# Binder design against an N-acetyltransferase domain-containing protein

The target is an N-acetyltransferase domain-containing protein from Clostridium.

Target sequence: MFHINLEFDDIKISSIEKEDLIGVYGWLQYEDNFIKYEEFYERFLEYYFNECEFFLKVYKNKKLIGIIKGNVEFKNPNEVWLVYFIIGSKERSKGLGSRILNYIINYFSKDCGIVRFYARIQETNFETLGFWMENQFNPIKLLQGAGDKSVILVNCSHKI

Starting minibinder sequence: GKRKRLIRVQLFSSDDDDDDDDDGVFVGEFDVDIDEDDNEEYIAFLFFLFDLAEELGASFVILNPTIITIN

The two are predicted to dock like this:
């Protein structure tokens, strides 16, 4: 587990613990992010046993409103890959996603020396491309194989 | 002045099922000008590239957008 515990305004972002799994899974089903529990549990175990992976719950006023998952790569340059970035449908359109994203980017940049942030957006989530691009993530690669399309975007606009 | 993104798109052929993160064989490239603040135009261009990639069995790499000012 790459441990994170952050607070700003009325938002709390912290590492998912074993006790959170039922609540997070239930929230994902409620938000129409249909994943089988077995797959979800495998994603948790991968994170739990990997010191470079993070899997975060996002709370606003003690209510679960999102999840963030990714990994840190301490190489040259130091990088973060964002795998999940899911904000509840009722919380979108208020700029909250951008605020949370920018706070996470600033944290990793300043506290962990991260200089590049990547997101890979699958075809099922192409409606979110505008959100990423508005937050300085720029497309760098288009991938297509066996009917699976994705876009890789990079954000490297942050400076020391 | 009105800013434009100068985007260079490189086309790579992928005629096998490798997943070694290699881009494949370079086939060609072209440049496109897109308004800096028009993300909807850019996203529409990406969808056009996906249609083209499917027809050609290829992948695309987008090189560092360059911002130019047009007077």

All structures and binding effects described here are computed predictions rather than experimental measurements.

## 1. N39K

In the binder's helix, Asn39 rests against target Met133, and N39K makes it longer and positively charged. The variant is predicted to bind worse than the starting design, which is retained. No reliable bound arrangement emerges; a charge may be unwelcome beside the nonpolar methionine.

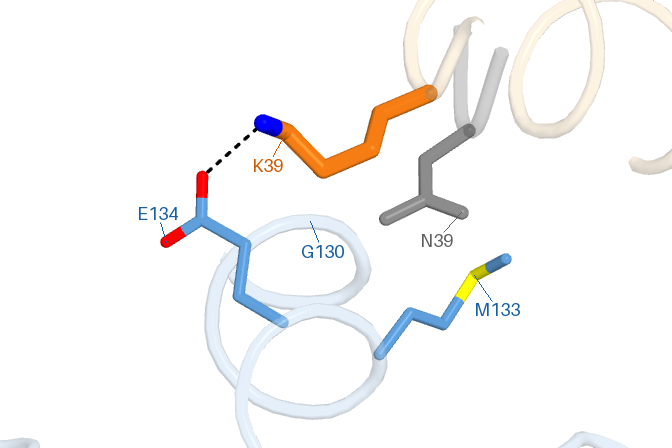
N39K, with the old side chain in gray, the new one in orange and target Gly130, Met133 and Glu134 in blue. Here and below, any dashes link polar atoms that lie close in one sampled model; some don't hold up in repeat predictions, and the text doesn't count them.

## 2. L6R

Leu6, in the binder's first strand, has no consistent contact with the target, and L6R replaces it with a charged arginine. The change helps predicted binding and is carried forward. Arg6 also stays off the target, but binder Phe12 and Ser59 now touch target Leu143, and Ser59 hydrogen-bonds to the backbone of target Gln144. A salt bridge from binder Asp23 to target Lys141 is lost. The benefit appears to be indirect.

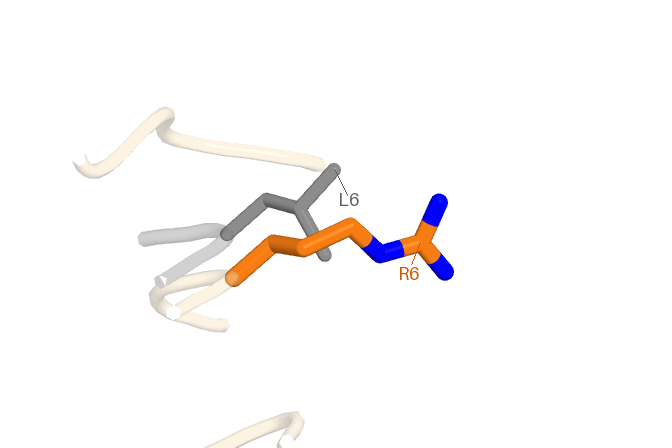
L6R, with no target residue near enough to be drawn.

## 3. I34T/E54D

This variant puts a polar threonine at Ile34, a second-strand binder residue without lasting target contacts, and shortens helical Glu54, which forms a salt bridge with target Lys149. Swapped into the best design so far, the pair severely impairs modelled binding and is dropped. Asp54 keeps the salt bridge and Thr34 gains no partner, so the contacts do not explain the loss, and neither edit can be blamed alone.

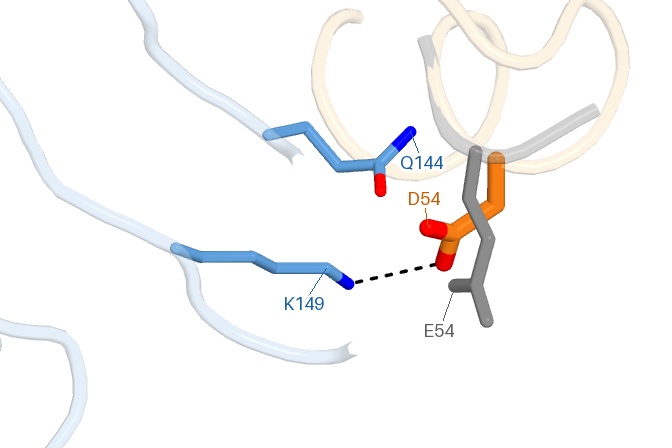
E54D beside target Gln144 and Lys149.

## 4. L49E

Leu49 in the binder's helix lies against target Leu142, and L49E makes it acidic. The edit amounts to a major downgrade in predicted binding, so leucine stays. The binder cannot be placed with confidence, plausibly because a carboxylate must shed water to approach a leucine that offers no polar interaction in return.

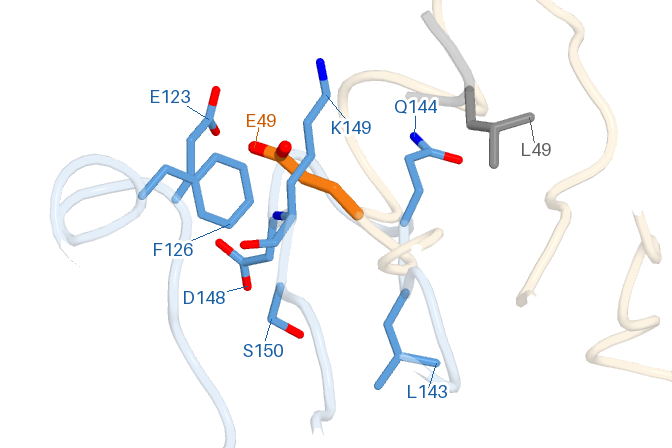
L49E laid onto the earlier design's pose, with target Glu123, Phe126, Leu143, Gln144, Asp148, Lys149 and Ser150.

## 5. L49W/S59I

Here binder Leu49, the partner of target Leu142, becomes tryptophan. Third-strand Ser59, which touches target Leu143 and bonds to the Gln144 backbone, becomes isoleucine. Against the target, the variant shows a large loss in computed affinity and is set aside. Its docking is uncertain. Tryptophan may be too bulky and isoleucine lacks serine's hydroxyl, but their effects cannot be separated.

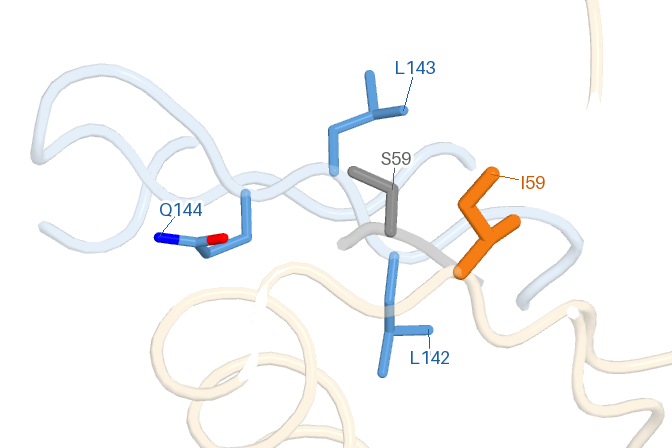
S59I laid onto the earlier design's pose, with target Leu142, Leu143 and Gln144.

## 6. E54R

E54R reverses the charge of binder Glu54, the helical residue paired with target Lys149. The variant is expected to bind far worse and is not kept. No dependable complex is obtained, and the likely cause is that attraction to the lysine turns into repulsion.

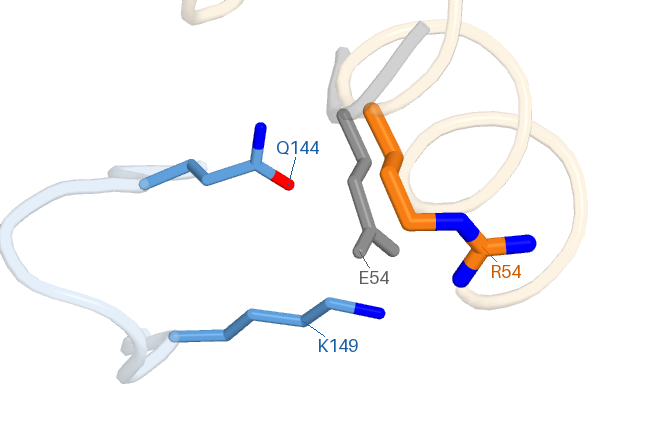
E54R beside target Gln144 and Lys149.

## 7. L46I

Leu46 in the binder's helix sits against target Pro139 and Leu142, and L46I moves its branch point nearer the backbone. The change is about neutral for predicted binding, and leucine is retained. Ile46 reaches the same partners, suggesting that this site tolerates a different shape when size and hydrophobicity are preserved.

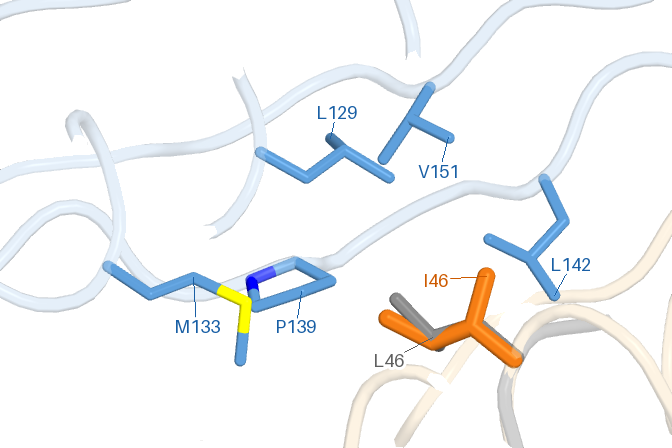
L46I among target Leu129, Met133, Pro139, Leu142 and Val151.

## 8. F50E

F50E puts glutamate in place of the binder's helical Phe50, whose ring contacts target Phe126, Leu142, Lys149 and Val151. Introduced into the best design so far, it greatly weakens modelled binding and is rejected. The binder has no well-defined placement. Any attraction to Lys149 probably cannot repay the loss of a ring covering this largely hydrophobic patch.

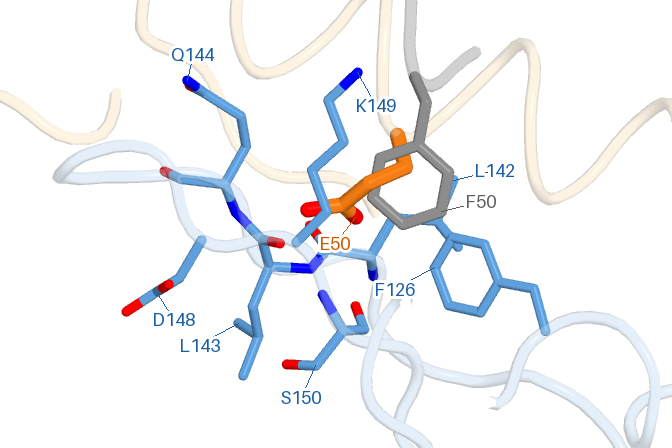
F50E laid onto the earlier design's pose, with target Phe126, Leu142, Leu143, Gln144, Asp148, Lys149 and Ser150.

## 9. V61L

Val61, in the binder's third strand, leans on target Lys141, and V61L enlarges it by one carbon. This can be regarded as a roughly neutral edit for predicted binding, and valine stays. Leu61 keeps the contact, presumably because either side chain can lie along the lysine's flexible hydrocarbon stem.

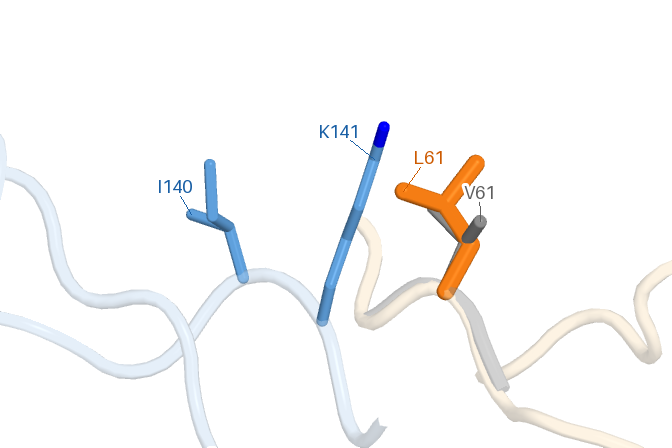
V61L beside target Ile140 and Lys141.

## 10. A58Y

Ala58, in a binder loop, only grazes target Gln144, and A58Y gives it a large aromatic ring. The computed result is a steep fall in affinity, and the edit is discarded. With no trustworthy bound structure the cause is unclear, though tyrosine may crowd the loop or the adjacent target strand.

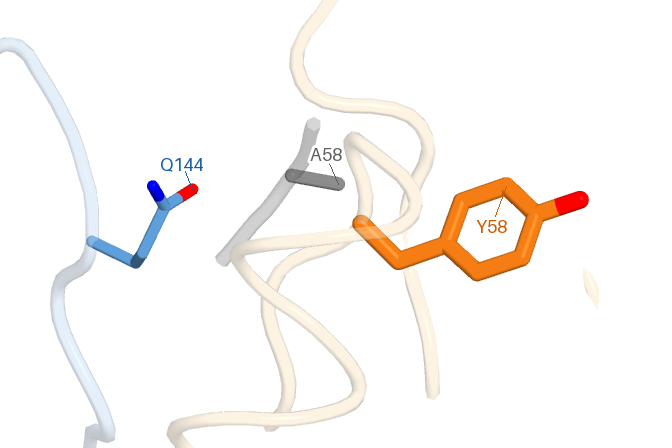
A58Y laid onto the earlier design's pose, with target Gln144.

## 11. S59A

S59A removes the hydroxyl of binder Ser59, the strand residue that touches target Leu143 and hydrogen-bonds to the Gln144 backbone. The variant is predicted to bind much more weakly, so serine remains. That so small a deletion leaves the docking unresolved suggests that the hydroxyl's hydrogen bond matters.

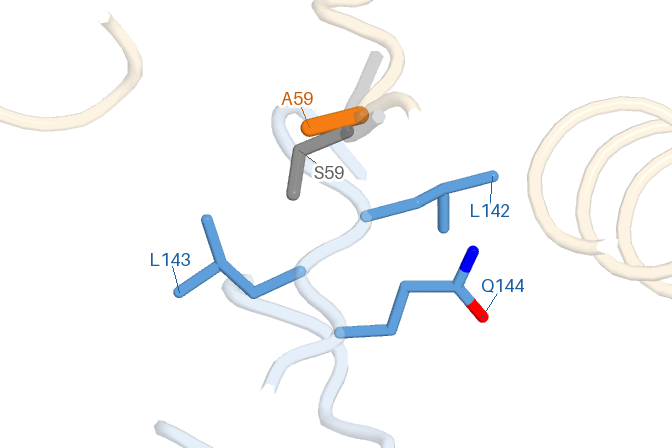
S59A beside target Leu142, Leu143 and Gln144.

## 12. E36D/E54D

Two binder glutamates are shortened: Glu36, in a loop without persistent target contacts, and Glu54, the helical partner of target Lys149. The double change helps modelled binding, and both edits join L6R. Asp36 remains off the interface, while Asp54 keeps the salt bridge and adds a hydrogen bond to target Gln144. Target Lys141 now touches binder Phe12 instead of Val61.

The new bond may contribute, but neither edit is tested alone. Since E54D also appears in variant 3, the loss there may stem from I34T or from that particular combination.

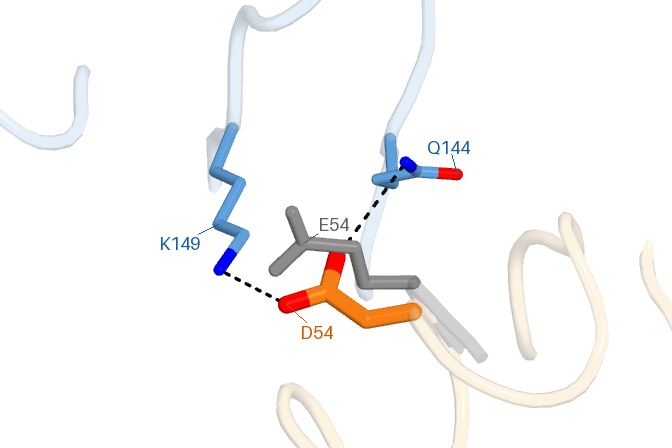
E54D in the E36D/E54D variant, with target Gln144 and Lys149.

## 13. D31E

Asp31, in the binder's second strand, has no regular target partner, and D31E lengthens it without changing its charge. Placed in the best design so far, the edit sharply impairs predicted binding and is dropped. No convincing complex results. The contacts offer no explanation, although an effect on the binder's own fold is possible.

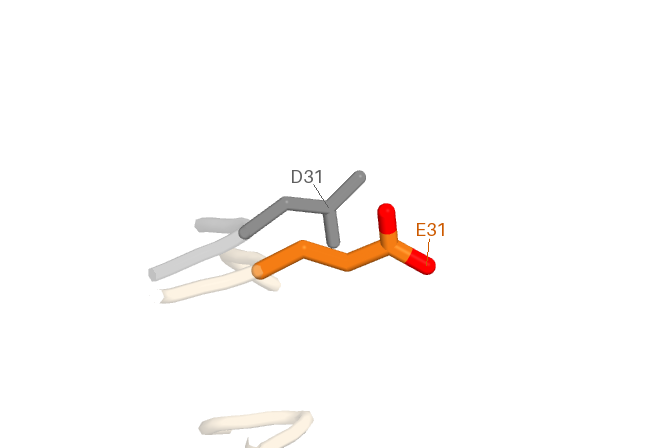
D31E, with no target residue within drawing range.

## 14. L46E

L46E introduces a charge at binder Leu46, where the helix meets target Pro139 and Leu142. It is a severe downgrade to expected binding and is not adopted. The bound geometry becomes uncertain. Given that isoleucine is tolerated, the likely problem is a carboxylate pressed against a nonpolar surface.

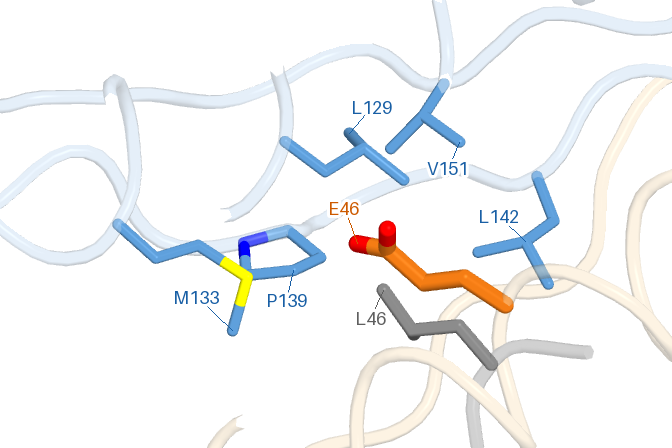
L46E laid onto the earlier design's pose, with target Leu129, Met133, Pro139, Leu142 and Val151.

## 15. Y42L

Tyr42 in the binder's helix spans target Met133 and Pro139, and Y42L trades its ring for a smaller aliphatic group. The variant registers a large drop in predicted affinity, so tyrosine is kept. Leu42 touches target Leu129 and Met133 but misses Pro139, and the binder repositions. Its Arg5 now lies against target Met133 and hydrogen-bonds to that residue's backbone and to Asn138, while binder Phe12 and Asn39 lose their target contacts. The ring's reach to Pro139 may help to seat the helix.

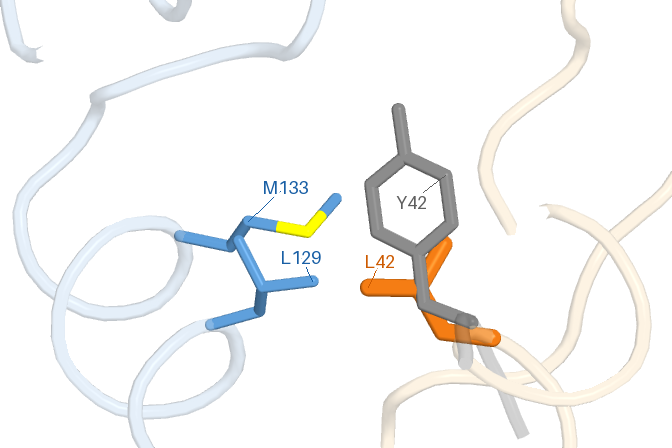
Y42L, with the old binder laid onto the new pose and target Leu129 and Met133 shown.

## 16. S59T

S59T keeps the hydroxyl of binder Ser59 but adds a methyl group where the strand meets target Leu143 and the Gln144 backbone. The variant is modelled as binding far worse and is set aside. It cannot be docked reliably. Together with the alanine result, this suggests that the position needs both a hydroxyl and a small, unbranched shape.

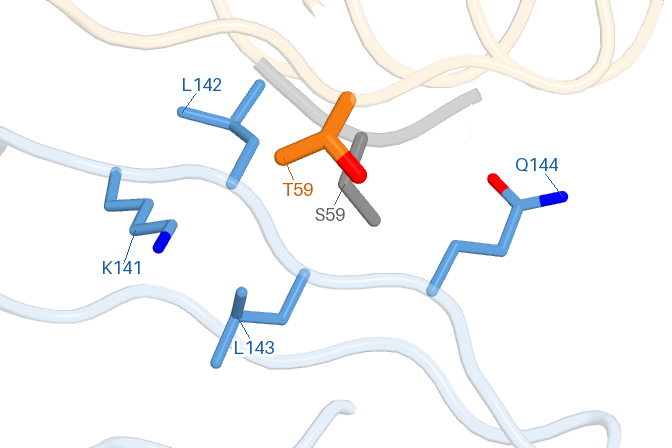
S59T beside target Lys141, Leu142, Leu143 and Gln144.

## 17. L46M/D54G

In the binder's helix, methionine replaces Leu46, which contacts target Pro139 and Leu142, and glycine replaces Asp54, which bonds to target Gln144 and Lys149. The change hurts predicted binding badly, and neither edit is kept. No clear binding mode remains. Glycine removes the charge and may loosen the helix, while flexible methionine may fit less snugly; either could be responsible.

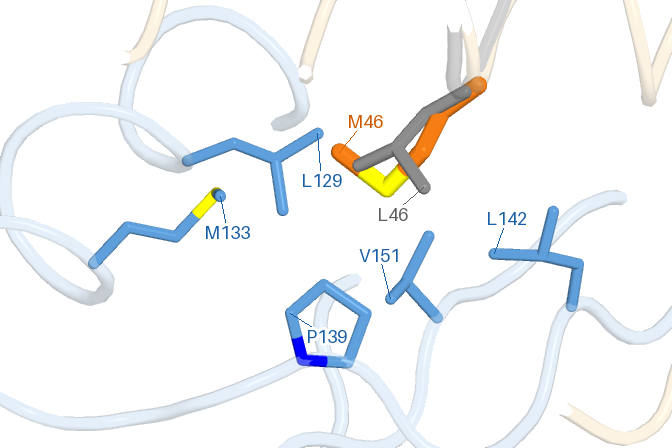
L46M among target Leu129, Met133, Pro139, Leu142 and Val151.

## 18. D33E

Asp33, in the binder's second strand, makes no sustained target contact, and D33E extends it by a methylene group. Added to the best design so far, the edit boosts computed binding and is kept. Glu33 has no target partner either, but target Gln144 gains a contact with binder Phe50 and hydrogen bonds with the backbones of Ala58 and Ser59. Binder Phe12 leaves target Lys141 and Leu143, and Ser59 also leaves Leu143. The effect seems indirect, and the contacts do not show how the edit produces it.

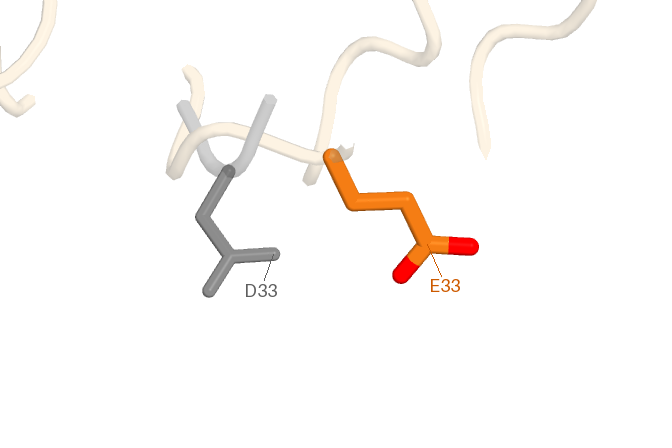
D33E, with the old binder laid onto the new pose and no target residue close enough to show.

## The final design and what the target wants

The best design overall carries L6R/D33E/E36D/E54D and is predicted to bind far better than the start, with a confidently modelled interface.

Final sequence: GKRKRRIRVQLFSSDDDDDDDDDGVFVGEFDVEIDDDDNEEYIAFLFFLFDLADELGASFVILNPTIITIN

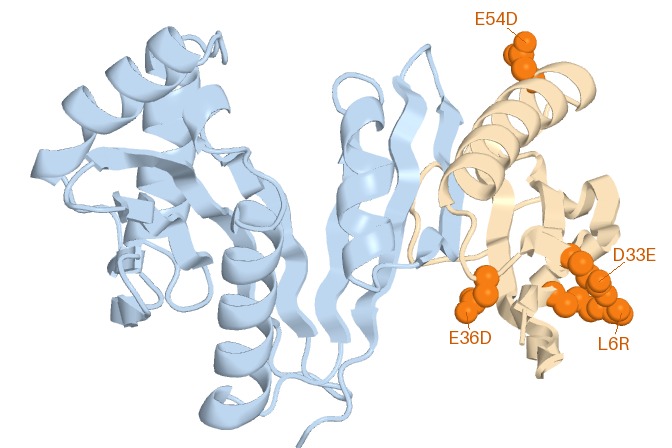
The whole final complex, with the target in pale blue, the binder in pale orange and side chains that differ from the start as orange spheres.

The predictions favor a largely hydrophobic helical face covering target Phe126, Leu129, Met133, Pro139, Leu142 and Val151. On the binder, this means aromatic rings at Tyr42 and Phe50, leucine or isoleucine at position 46 and leucine at 49, supported by neutral Asn39 and the untested Ile43 and Phe47. Position 54 is best kept acidic, presumably to complement target Lys149, although that salt bridge is not among the final model's contacts.

They also favor a binder strand paired with the target's backbone from Ile140 to Gln144. In the final model, binder Ser59, Val61 and Leu63 bond to target Gln144, Leu142 and Ile140 respectively, a shift from the starting pairing through Phe60 and Ile62. Small alanine suits position 58, serine is preferred over every replacement tried at 59, and valine or leucine serves at 61.

The binder edits to avoid, on these predictions, are glutamate at 46, 49 or 50, a positive charge at 39 or 54, loss of the ring at 42 and bulk at 58. Positions away from the interface deserve individual testing, since every improved variant includes an edit at one, yet changes as similar as D31E and D33E have opposite predicted effects.